# Shaping a nanobody against a bacterial cytoplasmic protein

The surface covered by this nanobody consisted of one face of a helix, a neighbouring strand and nearby loop residues. It belonged to a bacterial cytoplasmic protein, of which the sequence below may be a single domain.

Target sequence: MIVGVARAELSLPGARGLKDKRRLVKSLVERAQHRFRVSAAEIDHHDTWRRAAVGFACVSTSTRHAHEILSEIAGFVERQDEIVLMDFQVEIR

Starting nanobody sequence: EVQLVESGGGLVQAGESLRLSCAASGSIANAIQAGWYRQPPGKQREGVAAIKSSGKTHYAESVKGRFAISKANAKNTVYLQMNSLRPEDTAVYYCKVLIEATNYWGQGTQVTVSS

Here is the predicted structure of the unmutated complex.
Amino acid sequence: MIVGVARAELSLPGARGLKDKRRLVKSLVERAQHRFRVSAAEIDHHDTWRRAAVGFACVSTSTRHAHEILSEIAGFVERQDEIVLMDFQVEIR
Amino acid sequence: EVQLVESGGGLVQAGESLRLSCAASGSIANAIQAGWYRQPPGKQREGVAAIKSSGKTHYAESVKGRFAISKANAKNTVYLQMNSLRPEDTAVYYCKVLIEATNYWGQGTQVTVSS
């Protein structure tokens, strides 16, 4: 069993407050869960309205497939106009 | 595999400018993101600037209006123009590119700003 995990460090330069940040991050998390069938959640910077960290986890039978899923997620996050992907750290377990 | 080499660091006086370059050994045209990070003495590494694949740029609040990131895909090079430098900008500066799910990091270049 292979587990792929990623930590996405996000900047939200257009967020107008903590409520707006929560809306943007929740939307990202839910869309990623539905599109990629992965576990996802905001995992850090909860009290900072221009920053967020989001964790992703997937299960696979191969390291290559786990990397492919995480690569698709990175591209998805990058394409969000209101969110800047500042860092994307991957670990395969 | 992509290797990154930073250059352009050095010792300067407050108010001066430096231009950092990050040369990649391979194509960065398909990089999801490129960015600059810095590690001040005794502190954790922090994000400075990023450029998305769309060309949009983002900056840490402490450097907005003074620093400018750019990317020349034809030269496989990422740049950081640093103007109006301050002693608190003293750090090792690292280049990073994200290609698919992989981060590629440079080895860093020292920038020292004296008053």
């Amino acid at each position: 069993m292979i587990v792929g995990v990623a930590r996405a460090e996000l900047s939200l330069p257009g967020a107008r407050g903590l409520k707006d940040k929560r809306r943007l991050v929740k939307s990202l998390v839910e869309r990623a869960q539905h599109r990629f069938r992965v576990s996802a959640a905001e995992i850090d910077h909860h009290d900072t309205w221009r920053r967020a960290a989001v964790g992703f986890a997937c299960v696979s039978t191969s390291t290559r497939h786990a990397h492919e899923i995480l690569s698709e997620i990175a591209g998805f996050v990058e394409r969000q106009d209101e969110i800047v992907l500042m860092d994307f750290q991957v670990e395969i377990r | 595999e992509v290797q990154l080499v930073e250059s352009g660091g050095g010792l300067v006086q407050a108010g001066e400018s430096l231009r950092l370059s990050c040369a990649a050994s391979g194509s960065i045209a398909n990089a999801i993101q490129a960015g600059w990070y810095r590690q001040p003495p005794g502190k954790q590494r922090e994000g400075v600037a990023a450029i998305k694949s769309s060309g949009k740029t983002h900056y840490a609040e402490s450097v907005k209006g003074r620093f400018a990131i750019s990317k020349a895909n034809a030269k496989n090079t990422v740049y950081l123009q640093m103007n109006s430098l301050r002693p608190e900008d003293t750090a090792v500066y690292y280049c990073k590119v994200l290609i698919e799910a992989t981060n590629y990091w440079g080895q860093g270049t020292q920038v020292t700003v004296s008053s």

All structures and binding effects described here were inferred by computation, and none was measured. A script chose the substitutions, and each variant was built on the best design so far and compared with it. CDR1, CDR2 and CDR3 are the nanobody's binding loops.

## CDR1 and the target helix

The first variant changed isoleucine 32 to tryptophan in CDR1, serine 53 to histidine in CDR2 and lysine 96 to isoleucine in CDR3, and its predicted affinity went down. Neither it nor the starting design could be placed reliably on the target, so contacts offered no explanation. The starting design was kept.

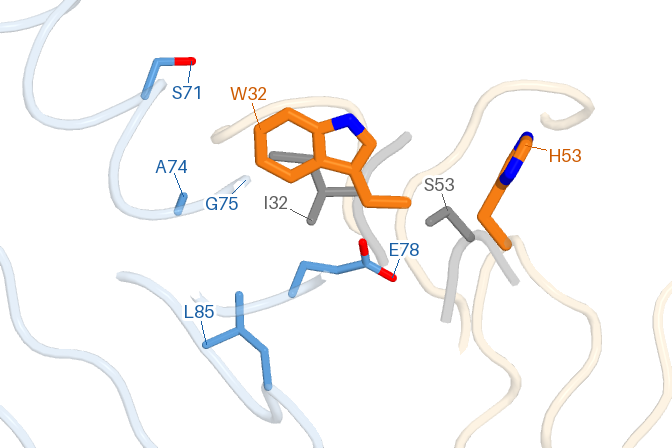
Isoleucine 32 to tryptophan and serine 53 to histidine are shown with target Ala74, Gly75 and Glu78, with old side chains gray, new ones orange and target residues blue. Each close-up shows one of several predicted models, with close polar atoms joined by dashes; the text counts only contacts that most of the models share.

As a result of changing isoleucine 32 to leucine and glutamine 33 to asparagine in CDR1, and serine 53 to asparagine in CDR2, predicted affinity increased. A credible binding arrangement now emerged. Binder Leu32 lay against Ala74, Gly75 and Glu78 of the target helix, where small residues leave room for a nonpolar side chain. Binder Asn33 rested on target Glu78 and hydrogen-bonded to it and to the backbone of Leu85, while binder Asn53 made no lasting contact. The CDR1 pair therefore seemed the likelier cause, though no substitution was isolated. All three were carried forward.

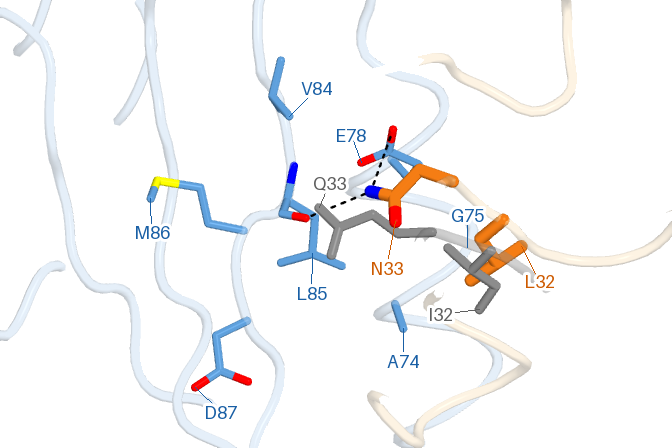
Isoleucine 32 to leucine and glutamine 33 to asparagine are shown with target Ala74, Gly75, Glu78 and Leu85.

## The binding loops across helix and strand

When CDR3 changed from glutamate 100 to lysine and from asparagine 103 to phenylalanine, the computed verdict for binding was little change. Binder residue 100 only grazed target Ser71 and Ala74, whatever its charge. Binder Asn103 had hydrogen-bonded to target Asp87 and the backbone of Phe88, whereas the new ring lay against Met86, Asp87 and Phe88. Binder Lys56 also gained a hydrogen bond to the backbone of target Asp81. Gains and losses may have cancelled, and the variant was not adopted.

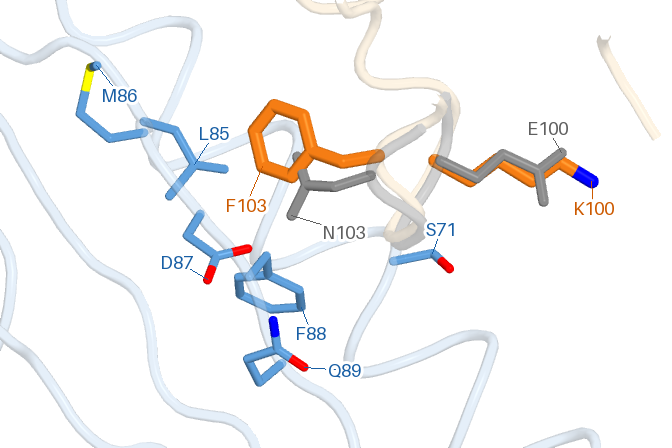
Asparagine 103 to phenylalanine and glutamate 100 to lysine are shown with target Ser71, Met86, Asp87 and Phe88.

Where CDR2 changed from histidine 58 to arginine, modelled affinity slipped. The histidine ring had rested on target Pro13 and Val84, and with arginine the binder had no dependable placement. A long, charged side chain probably suited this small nonpolar patch poorly, and histidine stayed.

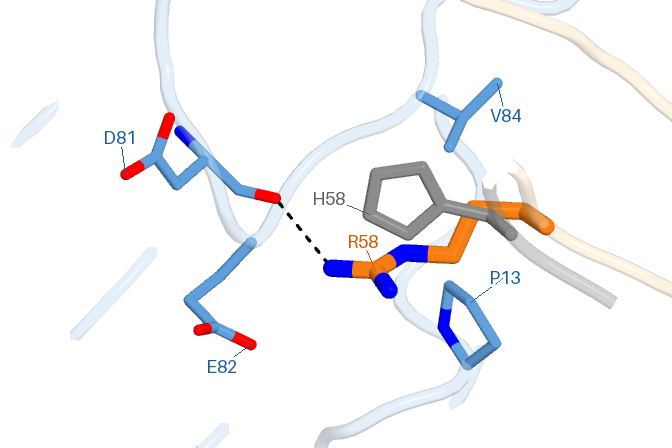
Histidine 58 to arginine is shown with target Pro13, Asp81, Glu82 and Val84.

With glutamate 100 to glutamine and alanine 101 to valine in CDR3, the binder was predicted to grip the target about as well as before. Binder Gln100 remained at the fringe of the interface. Binder Val101 kept alanine's contacts with target Ser71 and Phe88 and also reached Leu70 and Val90. The wider contact brought no evident benefit, and neither substitution was kept.

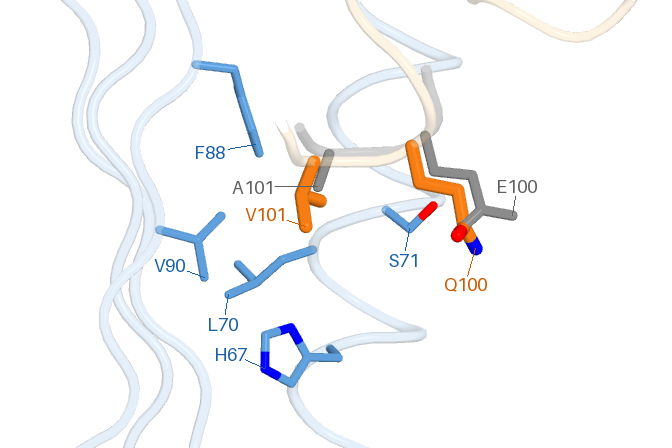
Alanine 101 to valine and glutamate 100 to glutamine are shown with target Leu70, Ser71, Phe88 and Val90.

The variant combining leucine 32 to arginine in CDR1, lysine 52 to arginine in CDR2 and leucine 98 to methionine in CDR3 was predicted to be a far weaker binder. Previously, binder Leu32 had covered the helix and Leu98 had touched target Leu85. Binder Lys52 had formed a salt bridge with target Glu78 and hydrogen bonds to the backbones of Glu78 and Ile83. The variant could not be placed reliably and was dropped. A charge on the nonpolar patch at position 32 was one plausible cause, but the other substitutions could not be excluded.

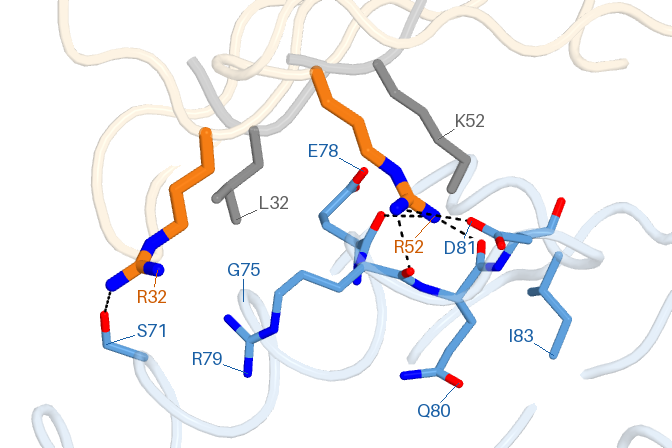
Lysine 52 to arginine and leucine 32 to arginine are shown with target Gly75, Glu78, Gln80 and Ile83.

## Along the target strand

Changing alanine 50 to arginine in CDR2 and glutamate 100 to glycine in CDR3 sent predicted affinity sharply up. Binder Ala50 had scarcely reached target Val84, whereas the long arginine lay against Met86. Binder Gly100 still only brushed the helix, but neighbouring Ala101 gained contact with target His67 and a backbone hydrogen bond to Ser71. Binder Lys56 bonded to the backbone of target Asp81, while binder Asn33 lost its bond to target Leu85. Arginine may have filled a gap, and flexible glycine may have let CDR3 settle closer. Their effects were not separated, and both were carried forward.

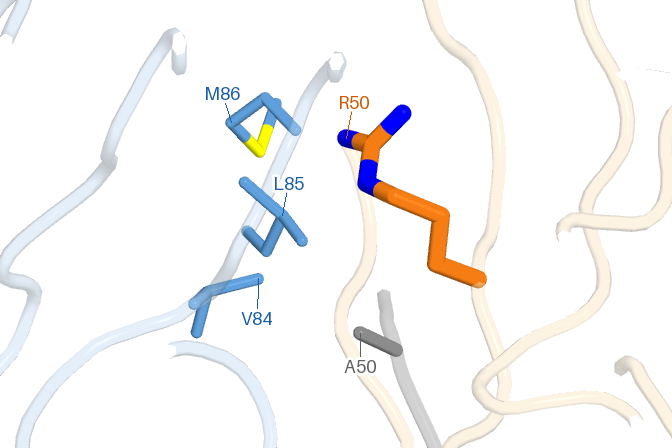
Alanine 50 to arginine is shown with target Val84, Leu85 and Met86.

As a result of changing asparagine 103 to glutamate in CDR3, computed affinity increased. Binder Glu103 kept the hydrogen bond to the backbone of target Phe88 and now lay against Asp87 and Phe88, despite bringing its negative charge near that of Asp87. Binder Arg50 and Lys96 gained hydrogen bonds to the backbones of target Leu85 and Met86, respectively. A closer fit along the strand seemed to outweigh the repulsion, and this became the best design so far.

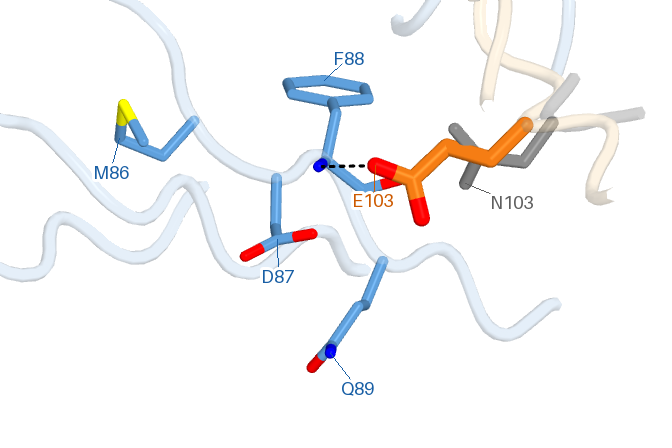
Asparagine 103 to glutamate is shown with target Met86, Asp87, Phe88 and Gln89.

When arginine 50 to alanine in CDR2 was introduced with glutamate 103 to aspartate in CDR3, the predicted verdict was severe impairment. Binder Ala50 lost arginine's hold on target Leu85 and Met86. The shorter Asp103 still bonded to the backbone of target Phe88 and sat near the like charge of Asp87, but no longer nestled against either. Binder Ala101 also left target His67. A restored bond from binder Asn33 to target Leu85 and a salt bridge from binder Lys52 to target Glu78 did not compensate. Reach probably mattered at one or both positions, and the variant was discarded.

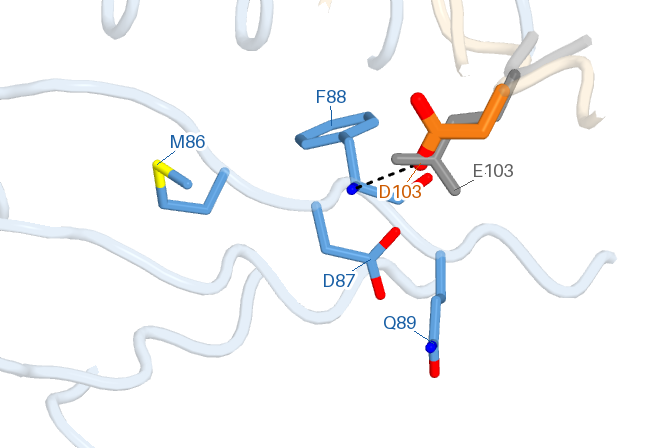
Glutamate 103 to aspartate is shown with target Met86, Asp87, Phe88 and Gln89.

## Between the helix and the strand

Where CDR1 changed from asparagine 33 to leucine, predicted affinity fell steeply. Leucine is similar in size, but its side chain cannot hydrogen-bond. It gave up target Glu78 and only skimmed Leu85 and Met86. Binder Lys52 also lost its bonds to the backbones of target Gln80 and Ile83, and binder Glu103 no longer rested on target Asp87. This lone substitution suggested that the asparagine helped align other parts of the interface, and it was retained.

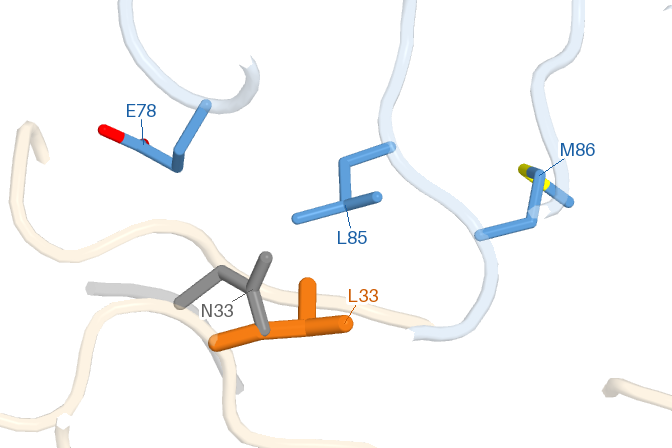
Asparagine 33 to leucine is shown with target Glu78, Leu85 and Met86.

With arginine 50 to methionine and histidine 58 to methionine in CDR2, plus alanine 101 to leucine in CDR3, the binder was expected to grip far worse. The original CDR2 residues had held target Val84, Leu85 and Met86, while binder Ala101 had sat among target His67, Leu70, Ser71 and Phe88. Methionine could not replace arginine as a hydrogen-bond donor, but with no trustworthy arrangement to inspect, the cause remained open. Nothing was carried forward.

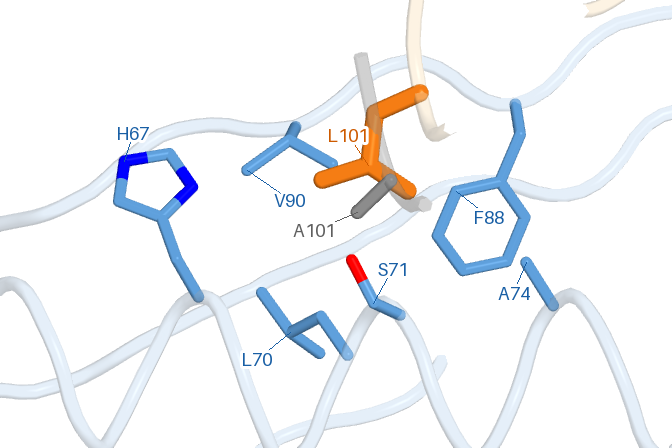
Alanine 101 to leucine is shown with target His67, Leu70, Ser71 and Phe88.

The variant with arginine 50 to asparagine in CDR2, and alanine 101 to leucine and threonine 102 to valine in CDR3, was modelled as a far weaker binder. Binder Asn50 touched target Val84 instead of Leu85 and Met86. Binder Leu101 reached target Val90 but lost the backbone bond to Ser71, and binder Val102, lacking threonine's hydroxyl, lost the bond to target His67. Among other shifts, the salt bridge from binder Lys96 to target Asp87 disappeared, while one formed from binder Lys52 to target Glu78. The new contacts apparently could not replace the old ones, and the variant was set aside.

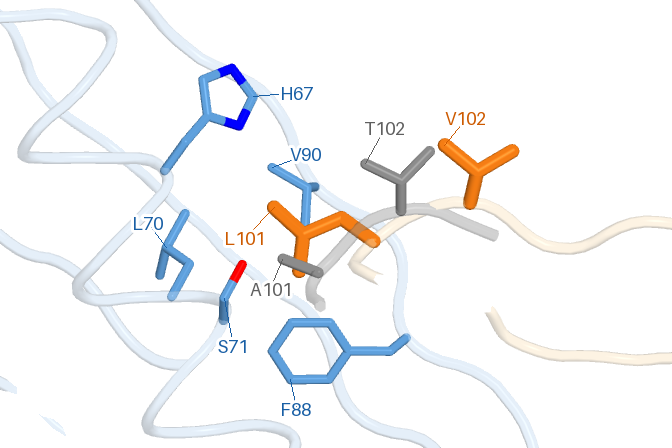
Alanine 101 to leucine and threonine 102 to valine are shown with target His67, Ser71, Phe88 and Val90.

## The flanks of the interface

Changing threonine 102 to aspartate and glutamate 103 to tyrosine in CDR3 sent predicted affinity sharply down. Binder Asp102 hardly met target His67, to which threonine had hydrogen-bonded. Binder Tyr103 lay against target Asp87 and Phe88 without glutamate's bond to the backbone. Binder Lys96 also lost its bond to target Met86, and binder Leu98 left target Phe88. Because an aromatic residue at 103 had been tolerated in an earlier design, the ring alone could not safely be blamed. Neither substitution was kept.

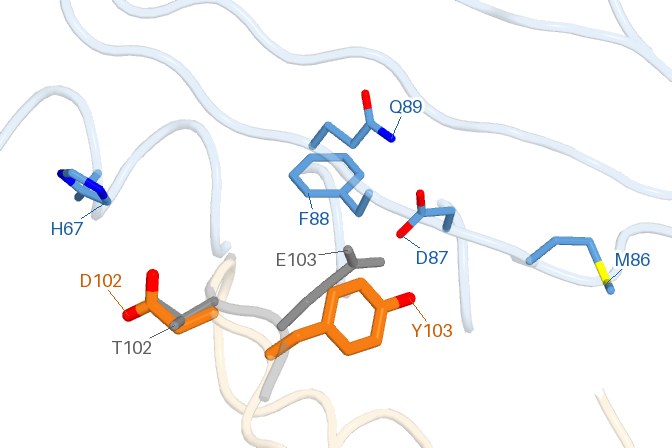
Glutamate 103 to tyrosine and threonine 102 to aspartate are shown with target His67, Asp87 and Phe88.

As a result of changing histidine 58 to serine in CDR2 and glutamate 103 to threonine in CDR3, computed affinity decreased greatly. Binder Ser58 retained only a glancing contact with target Val84. Binder Thr103 kept the bond to the backbone of target Phe88 but no longer rested on Asp87 or Phe88. The smaller side chains probably left the strand too thinly covered, and the variant was dropped.

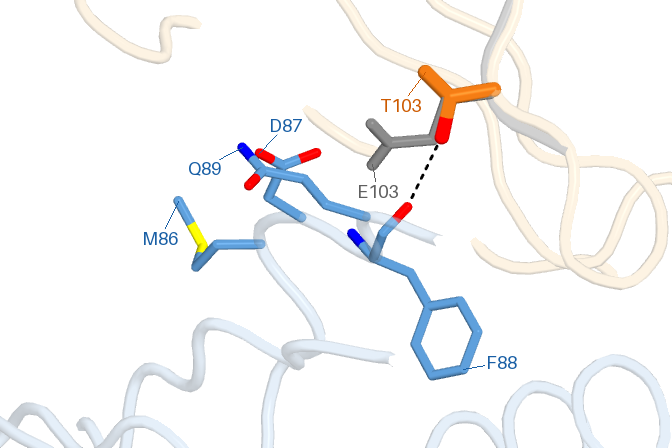
Glutamate 103 to threonine is shown with target Met86, Asp87, Phe88 and Gln89.

When asparagine 33 to tryptophan in CDR1 was introduced with glycine 100 to isoleucine in CDR3, the modelled verdict was a large loss of binding. No reliable placement remained. The bulky ring replaced a small hydrogen-bonding partner of target Glu78, and isoleucine may have stiffened the loop where glycine had skimmed target Ser71 and Ala74. Either could have contributed, and neither was adopted.

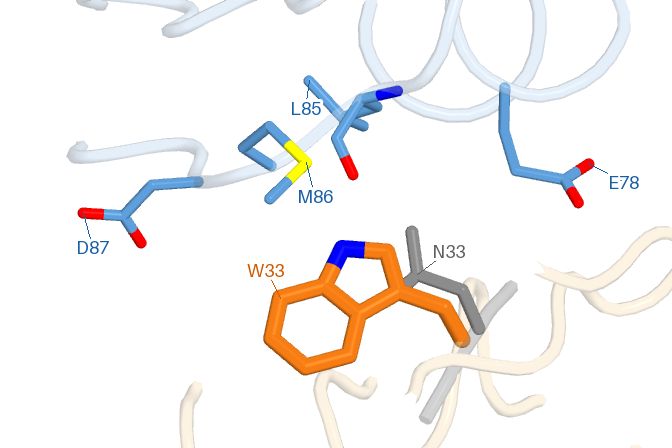
Asparagine 33 to tryptophan is shown with target Glu78, Leu85, Met86 and Asp87.

Where histidine 58 to asparagine in CDR2 accompanied glutamate 103 to asparagine in CDR3, predicted affinity slipped. Binder Asn58 still rested on target Val84. Binder Asn103 kept only the bond to the backbone of target Phe88, and binder Arg50 and Lys96 lost their bonds to the strand backbone. This reversed the gains seen when glutamate was introduced, so position 103 probably explained much of the decline. The best design so far stood.

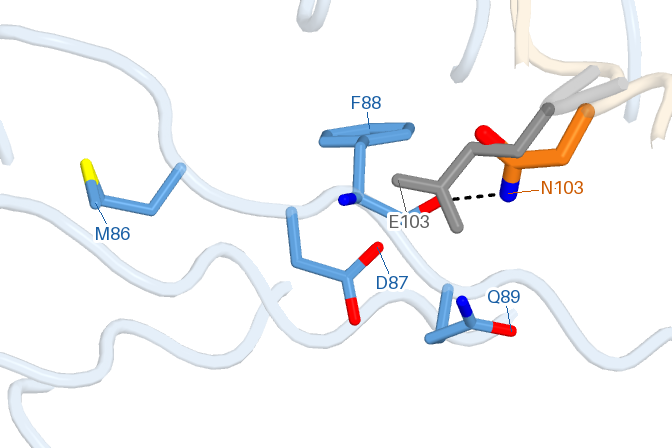
Glutamate 103 to asparagine is shown with target Met86, Asp87, Phe88 and Gln89.

## The helix face and the aromatic ring beside it

With leucine 32 to isoleucine in CDR1, the binder was predicted to grip about equally well. Isoleucine kept the contacts with target Ala74 and Gly75 and added Glu78, while binder Asn33 regained its bond to the backbone of target Leu85. The patch seemed to accept either isomer, which also cautioned against crediting leucine for the early improvement. Leucine stayed.

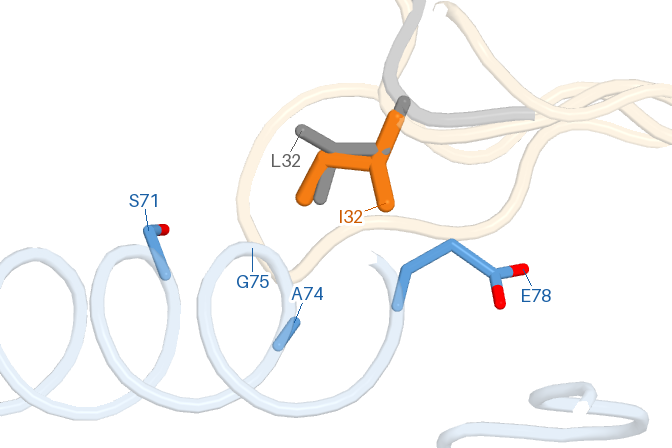
Leucine 32 to isoleucine is shown with target Ser71, Ala74, Gly75 and Glu78.

The variant changing leucine 98 to phenylalanine in CDR3 was computed to be a far weaker binder. Leucine had touched target Phe88, whereas the ring spread across Leu85, Met86, Asp87 and Phe88, and binder Asn33 regained its bond to the strand. However, binder Ala101 and Thr102 both lost their hold on target His67. The larger side chain may have levered CDR3 away from the helix, so that a local gain cost contacts elsewhere. It was not kept.

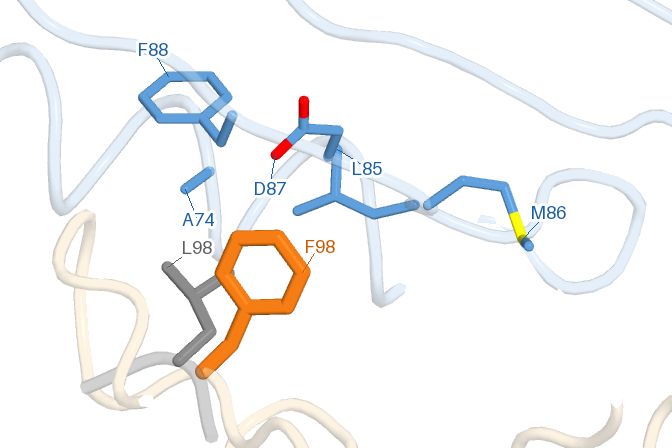
Leucine 98 to phenylalanine is shown with target Leu85, Met86, Asp87 and Phe88.

Changing lysine 96 to asparagine, glycine 100 to histidine and alanine 101 to leucine, all in CDR3, sent predicted affinity far down. Binder Lys96 had bonded to the backbone of target Met86 and paired with Asp87, while binder Gly100 and Ala101 had sat beside the helix. A lost charge pair and crowding were both plausible causes, but the variant could not be positioned well enough to tell, and it was discarded.

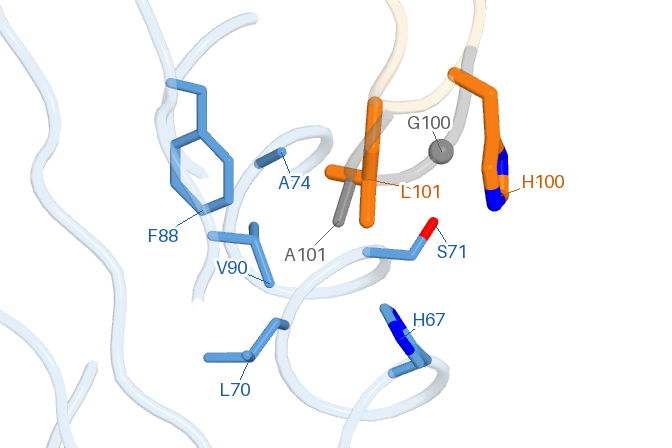
Alanine 101 to leucine and glycine 100 to histidine are shown with target His67, Ser71, Ala74 and Phe88.

## The whole interface

The best design overall was the variant that introduced Glu103, which also carried Leu32, Asn33, Arg50, Asn53 and Gly100. It was predicted to bind far better than the starting design, with moderate confidence in its modelled interface.

Final nanobody sequence: EVQLVESGGGLVQAGESLRLSCAASGSIANALNAGWYRQPPGKQREGVARIKNSGKTHYAESVKGRFAISKANAKNTVYLQMNSLRPEDTAVYYCKVLIGATEYWGQGTQVTVSS

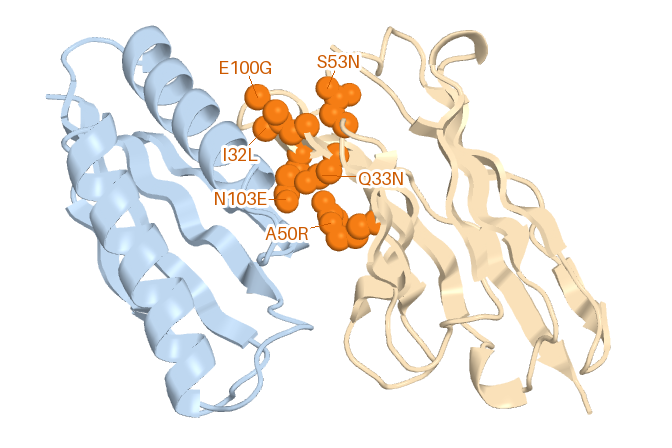
The final complex is shown with the target pale blue, the binder pale orange and the side chains that differ from the start as orange spheres.

Along the target strand, the predictions favored long polar side chains able to reach its backbone. Binder Arg50 bonded to target Leu85, binder Lys96 and framework Tyr37 to target Met86, and binder Glu103 to target Phe88, with the lysine also pairing with target Asp87. Binder Lys52 and Lys56 extended this backbone recognition into the adjoining target loop.

On the helix, the predictions favored leucine or isoleucine at binder position 32 over target Ala74 and Gly75, asparagine at 33 for target Glu78, and threonine at 102 for target His67. Alanine or valine suited position 101, leucine suited 98 beside target Phe88, and histidine suited 58 over target Val84. Glycine at 100 accompanied a large gain, though its own share was unknown.

The predictions argued against leucine at binder position 33, arginine at 58 and phenylalanine at 98, each tested alone. Less directly, they disfavored replacing Arg50, shortening Glu103 or placing leucine at 101. Overall, they favored keeping hydrogen bonds to both helix and strand over adding nonpolar bulk.